The target is the bacterial ribosomal silencing factor RsfS: MTSLELAQKAAAILDNKKADELKVLGIRELSVLADYFVLATGTSSTHVKALADELEFQLKETGTMPDHVEGYRSNSWILLDYGHVVIHVFTAEARRFYDLDRLWQDAENIELNFLSKAE

The starting antibody Fv, numbered sequentially along each chain: VH: EVQLVQSGAEVKKPGESLKISCKGSGYTFTDFQIGWVRQMPGKGLEWMGIIDPSESFIRYSPSFQGQVTISADKSITTAYLQWSSLKASDTAMYYCARFPITPRQAGSLLWGQGTLVTVSS VL: DIVMTQTPLSSPVTLGQPASISCRSSQSLFYLETTSILSWLQQRPGQPPRLLIYEASNRASGVPDRFSGSGAGTDFTLKISRVEAEDVGVYYCMQDLKLPITFGGGTKVEIK

Here is the predicted structure of the unmutated complex.
Amino acid sequence: MTSLELAQKAAAILDNKKADELKVLGIRELSVLADYFVLATGTSSTHVKALADELEFQLKETGTMPDHVEGYRSNSWILLDYGHVVIHVFTAEARRFYDLDRLWQDAENIELNFLSKAE
Amino acid sequence: EVQLVQSGAEVKKPGESLKISCKGSGYTFTDFQIGWVRQMPGKGLEWMGIIDPSESFIRYSPSFQGQVTISADKSITTAYLQWSSLKASDTAMYYCARFPITPRQAGSLLWGQGTLVTVSS
Amino acid sequence: DIVMTQTPLSSPVTLGQPASISCRSSQSLFYLETTSILSWLQQRPGQPPRLLIYEASNRASGVPDRFSGSGAGTDFTLKISRVEAEDVGVYYCMQDLKLPITFGGGTKVEIK
């Protein structure tokens, strides 16, 4: 599975679990840190944890394991590190405070392929 | 043992082509990126570009775009830096380096021994 | 491009005395709240660069504890608490948060 395919799959899982403000950012032209960031917002720290847990579970079912998973500030921000793809799940407050959207505003917004398939 | 071993020193004339190599061993080659860094005699370090060998995805420094070609052959865990036509100003030490991709790999930056390229008439 | 500015250019020190090297970046190097993507490299005469410090303050494997890094965001310091003869060389800061990867101009540490 390519890094783009992984990012799209992660986004689809998060969308199915009702994450808000879902974005896939193309990072590979701007940084060596990752190829793609997947950003998502949960409605509460409980929802953030549920999103992260479901994502990890479904990816594990396909043989994809994270390199690292980290929770920040009592699950207001969970980072799931899959190497070339890094997934960030935030509460709305944490998302605006840390402002990764602005830090990486020059990144390409990758079109979510699961939305176009509905057409 | 994790190592980056570069090809030996080169003495070339202007206009000649050259391809130097950087062989990684002791780790999963496709889990990291390989960058190339130039050091001109008596000068500092200049990043030239980087390749992700898992997808053959290359990014060049603007200063070196169009000047060199970076490539890799993952079947023999080797990255390459190539000139089609060398200039005397290409005389320098060239390093390859293994760059981390994620915070989990932090502290894994590793340098090759360098390849001295001398271009003179 | 993120410009990395090192001071001083040269740092002659008496053996056993401390040395301090400053690095400033033209943009914040924060990736996460607590993580600055800033490394310090040592290049001894005739040798390739060697990683000393990563993420501003973490010593790489095998690096003596007389080396310490501090700072965050845009302002960083490398300190050598007691300079030894083997510490002679050029020290570089490096950022790999954003492409292009950029280095400071280097600080030459030498025994006076």
């Amino acid at each position: 599975m390519t890094s783009l395919e992984l990012a799209q799959k992660a986004a689809a899982i998060l969308d199915n679990k009702k994450a808000d403000e879902l974005k896939v950012l193309g990072i590979r032209e701007l940084s060596v840190l990752a190829d793609y960031f997947v950003l998502a917002t949960g409605t509460s720290s409980t929802h953030v944890k549920a999103l992260a847990d479901e994502l990890e579970f479904q990816l594990k079912e396909t043989g994809t394991m994270p390199d690292h998973v980290e929770g920040y500030r009592s699950n207001s921000w969970i980072l799931l590190d899959y190497g070339h793809v890094v997934i960030h799940v935030f509460t709305a407050e944490a998302r605006r405070f840390y402002d990764l959207d602005r830090l990486w505003q020059d990144a390409e917004n990758i079109e979510l392929n699961f939305l176009s398939k509905a057409e | 043992e994790v190592q980056l071993v570069q090809s030996g020193a080169e003495v070339k004339k202007p206009g000649e082509s050259l391809k130097i190599s950087c062989k990684g061993s002791g780790y999963t080659f496709t889990d990291f990126q390989i960058g190339w860094v130039r050091q001109m005699p008596g000068k500092g370090l200049e990043w030239m570009g980087i390749i992700d060998p898992s997808e053959s995805f290359i990014r060049y420094s603007p200063s070196f775009q169009g000047q060199v070609t970076i490539s890799a052959d993952k079947s023999i865990t080797t990255a390459y830096l190539q000139w089609s036509s060398l200039k005397a100003s290409d005389t320098a030490m060239y390093y390859c380096a293994r760059f981390p991709i994620t915070p989990r790999q932090a502290g894994s930056l590793l340098w090759g021994q360098g390849t001295l390229v001398t271009v003179s008439s | 491009d993120i410009v990395m500015t090192q001071t001083p250019l040269s740092s002659p020190v008496t053996l056993g005395q401390p040395a301090s090297i400053s690095c400033r970046s033209s943009q914040s190097l924060f990736y996460l709240e607590t993580t600055s993507i800033l490394s310090w490299l040592q290049q001894r005469p005739g040798q390739p660069p060697r990683l000393l410090i990563y993420e501003a303050s973490n010593r790489a494997s095998g690096v003596p504890d007389r080396f310490s890094g501090s700072g965050a965001g845009t302002d960083f310091t490398l300190k050598i608490s007691r300079v030894e003869a083997e510490d002679v060389g050029v020290y570089y800061c490096m950022q790999d948060l954003k492409l292009p990867i950029t280095f400071g101009g280097g600080t030459k540490v030498e025994i006076k």

All structures and binding effects described here are computed predictions rather than measurements.

The first trial makes heavy Arg59Asn in CDR-H2, where the arginine hydrogen-bonds to the backbone of target Arg28 and rests against target Glu29. The variant scores below the starting design, which remains the template. Asparagine keeps the hydrogen bond but loses Glu29, suggesting that side-chain length matters here.

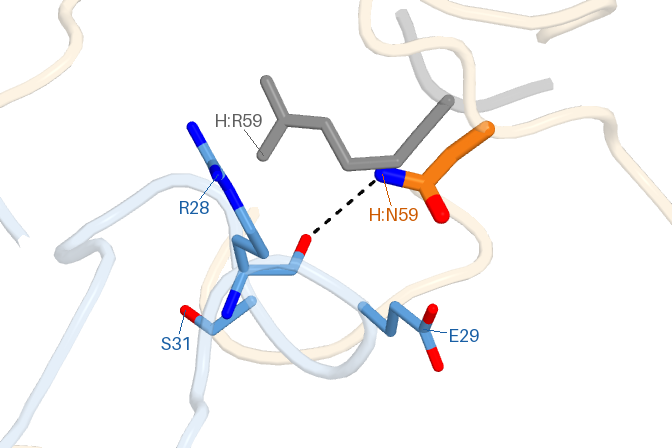
Heavy Arg59Asn beside target Arg28, Glu29 and Ser31, with the old side chain gray, the new one orange and target residues blue. In every panel, a dashed line is a polar contact in that particular model; some don't hold up in repeat predictions, and the text doesn't count them.

Trial 2 pairs heavy Asp52Asn with light Leu99Thr. The aspartate sits near the like-charged target Asp35, while the CDR-L3 leucine covers target Leu30, Ser31 and Val32 and shares a backbone hydrogen bond with Leu30. Predicted binding is weaker. No reliable binding geometry emerges, so contacts cannot explain the result, and neither mutation can be blamed alone.

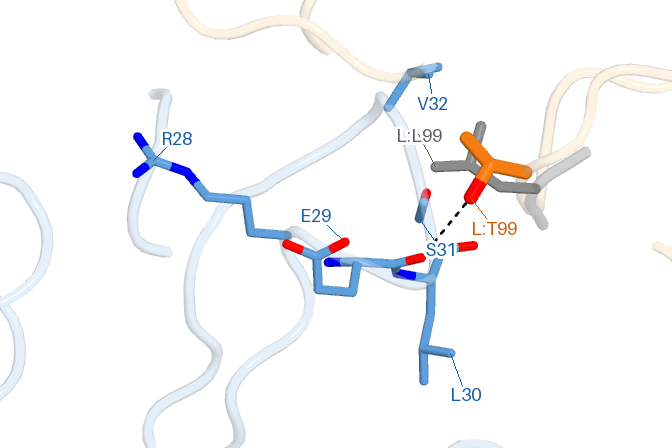
Light Leu99Thr with the target stretch from Arg28 to Val32.

Trial 3 combines light Tyr31Leu and light Asp96Thr. The CDR-L1 tyrosine contacts target Leu33 and Phe37 and hydrogen-bonds to target His88; the CDR-L3 aspartate lies against target Val32. The pair is computed to be favorable, and both mutations enter the template. Leucine meets target Leu33 and Leu79, while threonine only grazes the target. Heavy Pro103 and light Phe30 gain contacts, and heavy Asp52 and Glu55 no longer crowd target Asp35. Less polar side chains may suit this hydrophobic patch, though the individual contributions are unresolved.

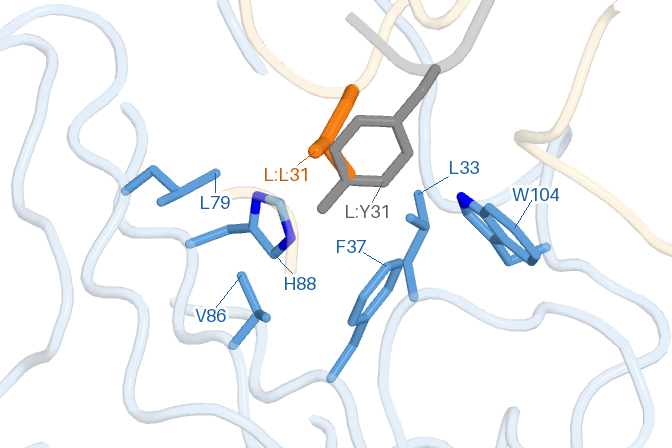
Light Tyr31Leu among target Leu33, Phe37, Leu79 and His88.

Trial 4 introduces light Glu33Arg in CDR-L1. The glutamate hydrogen-bonds to target Ser76 and Tyr98 and leans on target Trp77 and Tyr98. This variant is expected to be a much weaker binder. Arginine retains only the Tyr98 interactions, and the contacts just gained by heavy Pro103 and light Phe30 disappear. The longer, oppositely charged side chain probably disturbs the fit beyond its own site.

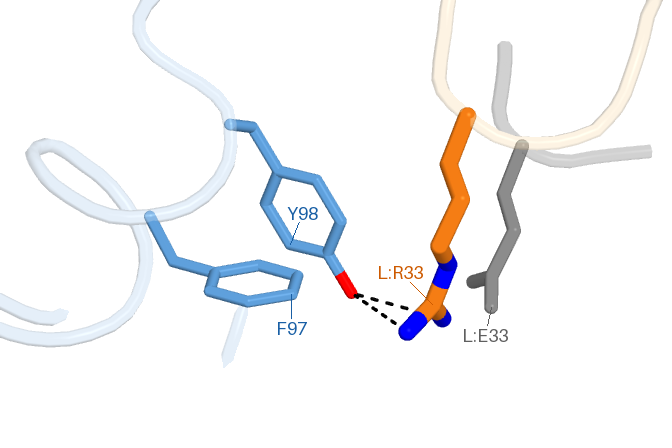
Light Glu33Arg near target Phe97 and Tyr98, with the old binder overlaid on the new pose.

In trial 5, heavy Phe57Trp enlarges a CDR-H2 ring that lies across target Arg28 and Glu29. It scores far below the template. Tryptophan touches only Arg28, and although heavy Arg59 gains a salt bridge to Glu29, both it and heavy Gln33 lose hydrogen bonds to the target backbone. The extra bulk seems to unseat its neighbors.

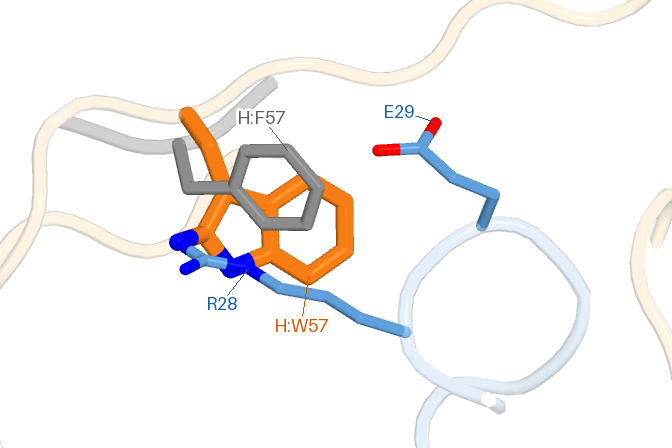
Heavy Phe57Trp beside target Arg28 and Glu29.

Trial 6 makes heavy Glu55Gln and light Lys98Tyr. The glutamate forms a salt bridge with target Arg28; the lysine hydrogen-bonds to the backbone of target Leu103 and lies along target Trp104. Together the mutations are predicted to destabilize the complex greatly. The variant cannot be placed on the target with confidence, so the loss of either charged contact is only a possible cause.

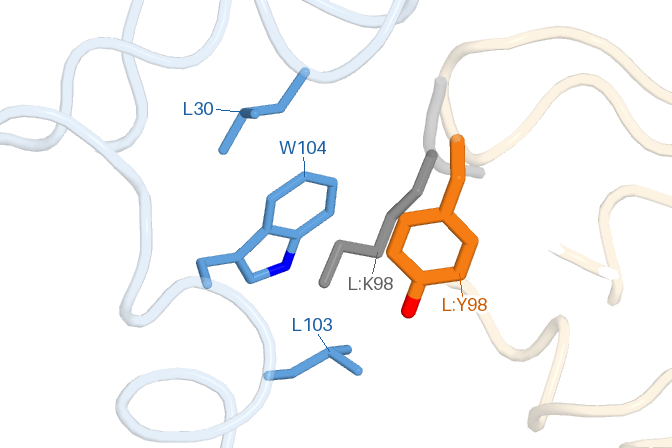
Light Lys98Tyr with target Leu30, Leu103 and Trp104.

Trial 7 tests heavy Arg104His in CDR-H3, where arginine rests against target Asp67. Predicted binding is essentially unchanged, and the template keeps arginine. Histidine still meets Asp67 and adds target His68, which suggests that a full positive charge is dispensable here.

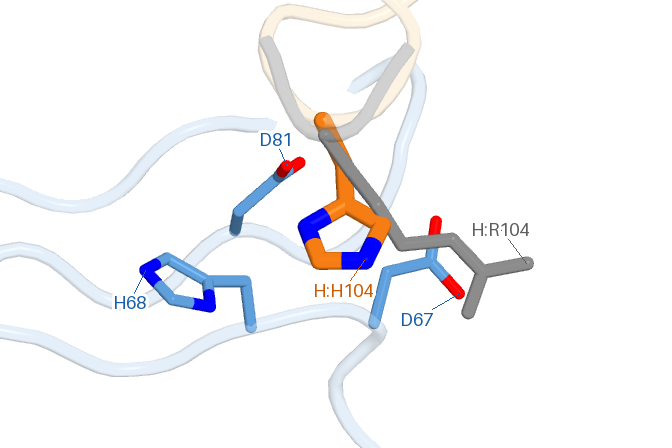
Heavy Arg104His near target Asp67, His68 and Asp81.

Trial 8 changes the adjacent residue with heavy Pro103Ile. The proline touches Asp81 and Val86 on the target's strands. The variant scores above the template and replaces it. Isoleucine holds both contacts and also reaches target Leu79, so its branched side chain probably covers more of this largely hydrophobic surface.

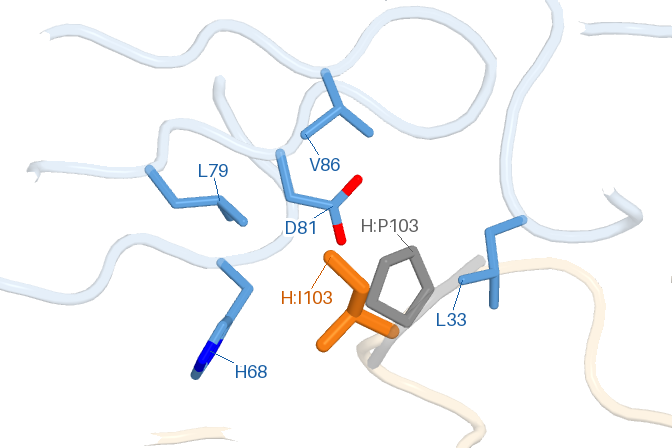
Heavy Pro103Ile among target Leu33, Leu79, Asp81 and Val86.

Trial 9 is light Leu97Gly in CDR-L3. The leucine's backbone hydrogen-bonds to target Ser31, and its side chain sits against target Trp104. The mutation is computed to be unfavorable. Glycine preserves the hydrogen bond but has no side chain to offer Trp104. That lost packing, perhaps with added loop flexibility, is the likely cost.

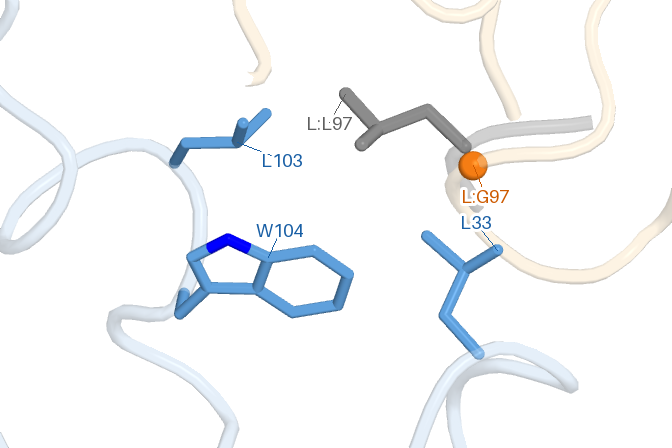
Light Leu97Gly near target Leu33, Leu103 and Trp104.

Trial 10 joins heavy Ala106Pro with light Leu99Ile. The alanine has no lasting target contact, whereas the leucine lies along target Leu30 to Val32. The result is expected to be a weaker binder. Isoleucine reproduces the leucine's contacts, backbone bond included, and proline stays off the target. Elsewhere, heavy Gln33, Phe57 and Ile103 lose some packing while heavy Arg59 and light Ile101 gain contacts. Either mutation might alter a loop's shape, but the contacts do not settle the cause.

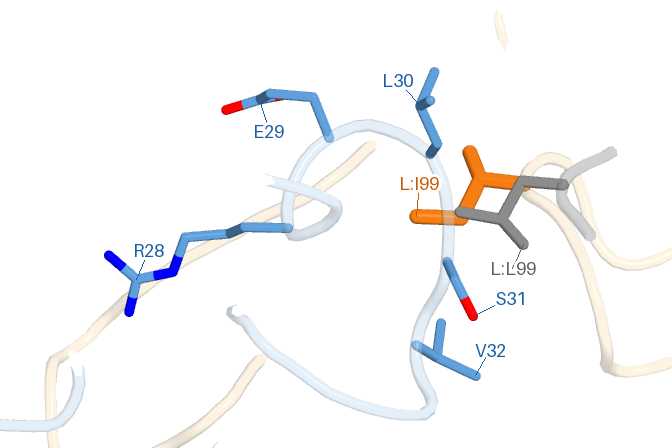
Light Leu99Ile with the target stretch from Arg28 to Val32.

Trial 11 returns to the ring over target Arg28 and Glu29 with heavy Phe57Thr. Predicted binding is weaker. Threonine merely brushes Arg28, and heavy Glu55 ends up near the like-charged target Asp35. Since both threonine and tryptophan lose Glu29, phenylalanine appears to have the size and shape to span the two residues.

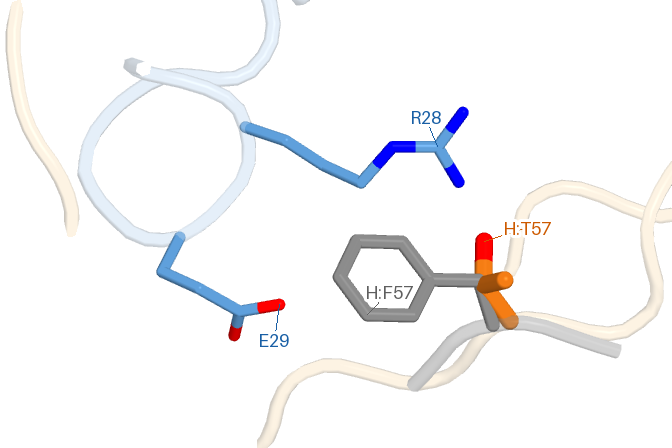
Heavy Phe57Thr beside target Arg28 and Glu29.

In trial 12, heavy Arg59Tyr replaces the arginine that hydrogen-bonds to the backbone of target Arg28. The variant scores below the template. Tyrosine lacks that bond and hardly reaches target Glu29, while heavy Ile50 loses target Val32. Taken with the asparagine result, this points to a preference for a long, flexible hydrogen-bond donor.

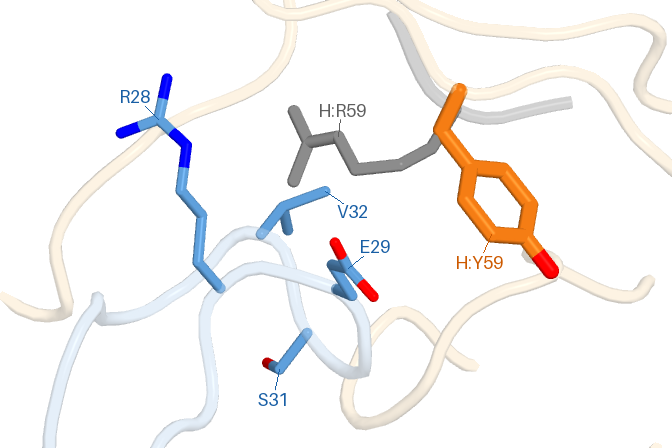
Heavy Arg59Tyr near target Arg28, Glu29, Ser31 and Val32.

Trial 13 makes light Leu32Ser in CDR-L1, where leucine contacts target Glu70, Trp77 and Leu79. The mutation is predicted to stabilize the complex and joins the template. Serine gives up Trp77, keeps Leu79 and hydrogen-bonds to Glu70, as light Thr34 now does too. Light Glu33 loses its bond to target Ser76, but giving the Glu70 carboxylate hydroxyl partners in place of a hydrocarbon plausibly outweighs that.

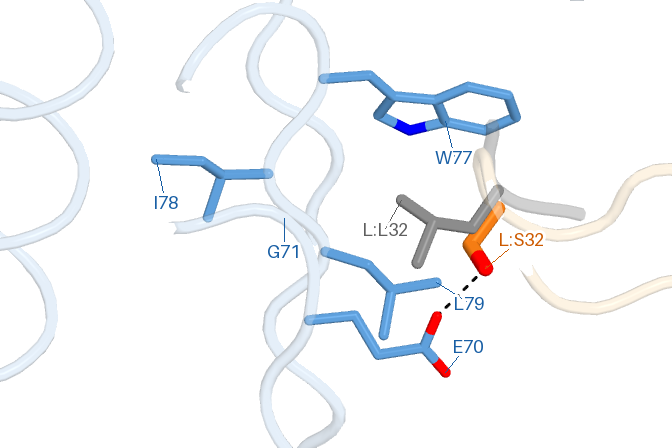
Light Leu32Ser among target Glu70, Trp77 and Leu79.

Trial 14 combines heavy Glu55Val with light Leu31Tyr. In this template the glutamate pairs with target Arg28 and the leucine touches target Phe37. The variant scores about level with the template, and neither mutation is kept. Valine scarcely meets Arg28, while tyrosine contacts target Leu33 and Leu79 and hydrogen-bonds to target Asp81. Heavy Ile101, Thr102 and Ile103 all lose some packing. Gains and losses may cancel, so neither mutation is shown to be neutral alone.

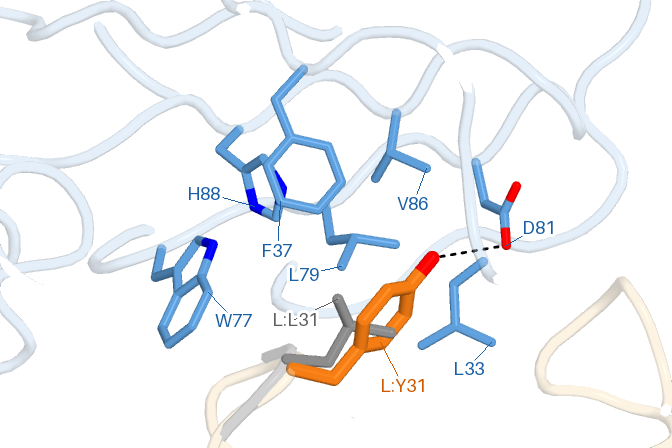
Light Leu31Tyr among target Leu33, Phe37, Leu79 and Asp81.

The best design is the template from trial 13, which carries heavy Pro103Ile and light Tyr31Leu, Leu32Ser and Asp96Thr. It is expected to be a much stronger binder than the starting design, and its interface is modelled with confidence.

Its sequence: VH: EVQLVQSGAEVKKPGESLKISCKGSGYTFTDFQIGWVRQMPGKGLEWMGIIDPSESFIRYSPSFQGQVTISADKSITTAYLQWSSLKASDTAMYYCARFPITIRQAGSLLWGQGTLVTVSS VL: DIVMTQTPLSSPVTLGQPASISCRSSQSLFLSETTSILSWLQQRPGQPPRLLIYEASNRASGVPDRFSGSGAGTDFTLKISRVEAEDVGVYYCMQTLKLPITFGGGTKVEIK

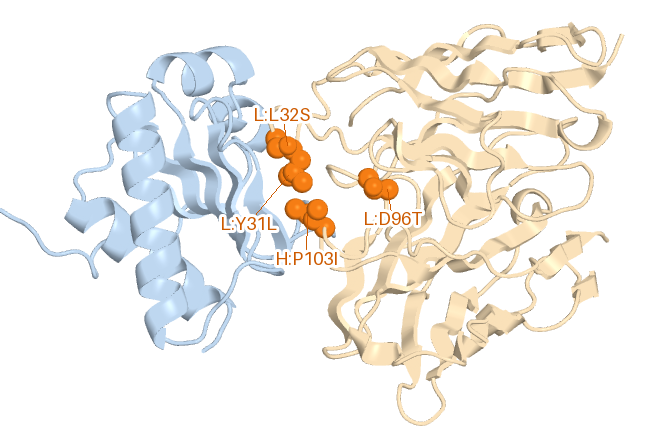
The whole final complex, with the target pale blue, the binder pale orange and side chains that differ from the start as orange spheres.

For RsfS, the predictions favor a binder that holds the target's Arg28 to Val32 loop with both chains. On the heavy side, that means a medium-sized aromatic at position 57 and a long hydrogen-bond donor, arginine, at 59. On the light side, Leu97 and Leu99 bond to that loop through their backbones, and position 97 benefits from a hydrophobic side chain against target Trp104. Over the target's strands, the predictions favor a branched hydrophobe at heavy 103. Nearby, they favor a small hydroxyl residue at light 32 for target Glu70, and glutamate at light 33 beside target Trp77 and Tyr98.

Heavy 104 accepts arginine or histidine, while the choice between leucine and tyrosine at light 31 remains open. Heavy Glu55 and light Thr96, Lys98 and Leu99 are reasonable to retain, though the evidence for them comes only from paired mutations. The largest predicted penalties follow arginine at light 33, tryptophan at heavy 57, and heavy Glu55Gln together with light Lys98Tyr. The predictions also argue against trimming heavy 57, heavy 59 or light 97, and against tyrosine at heavy 59.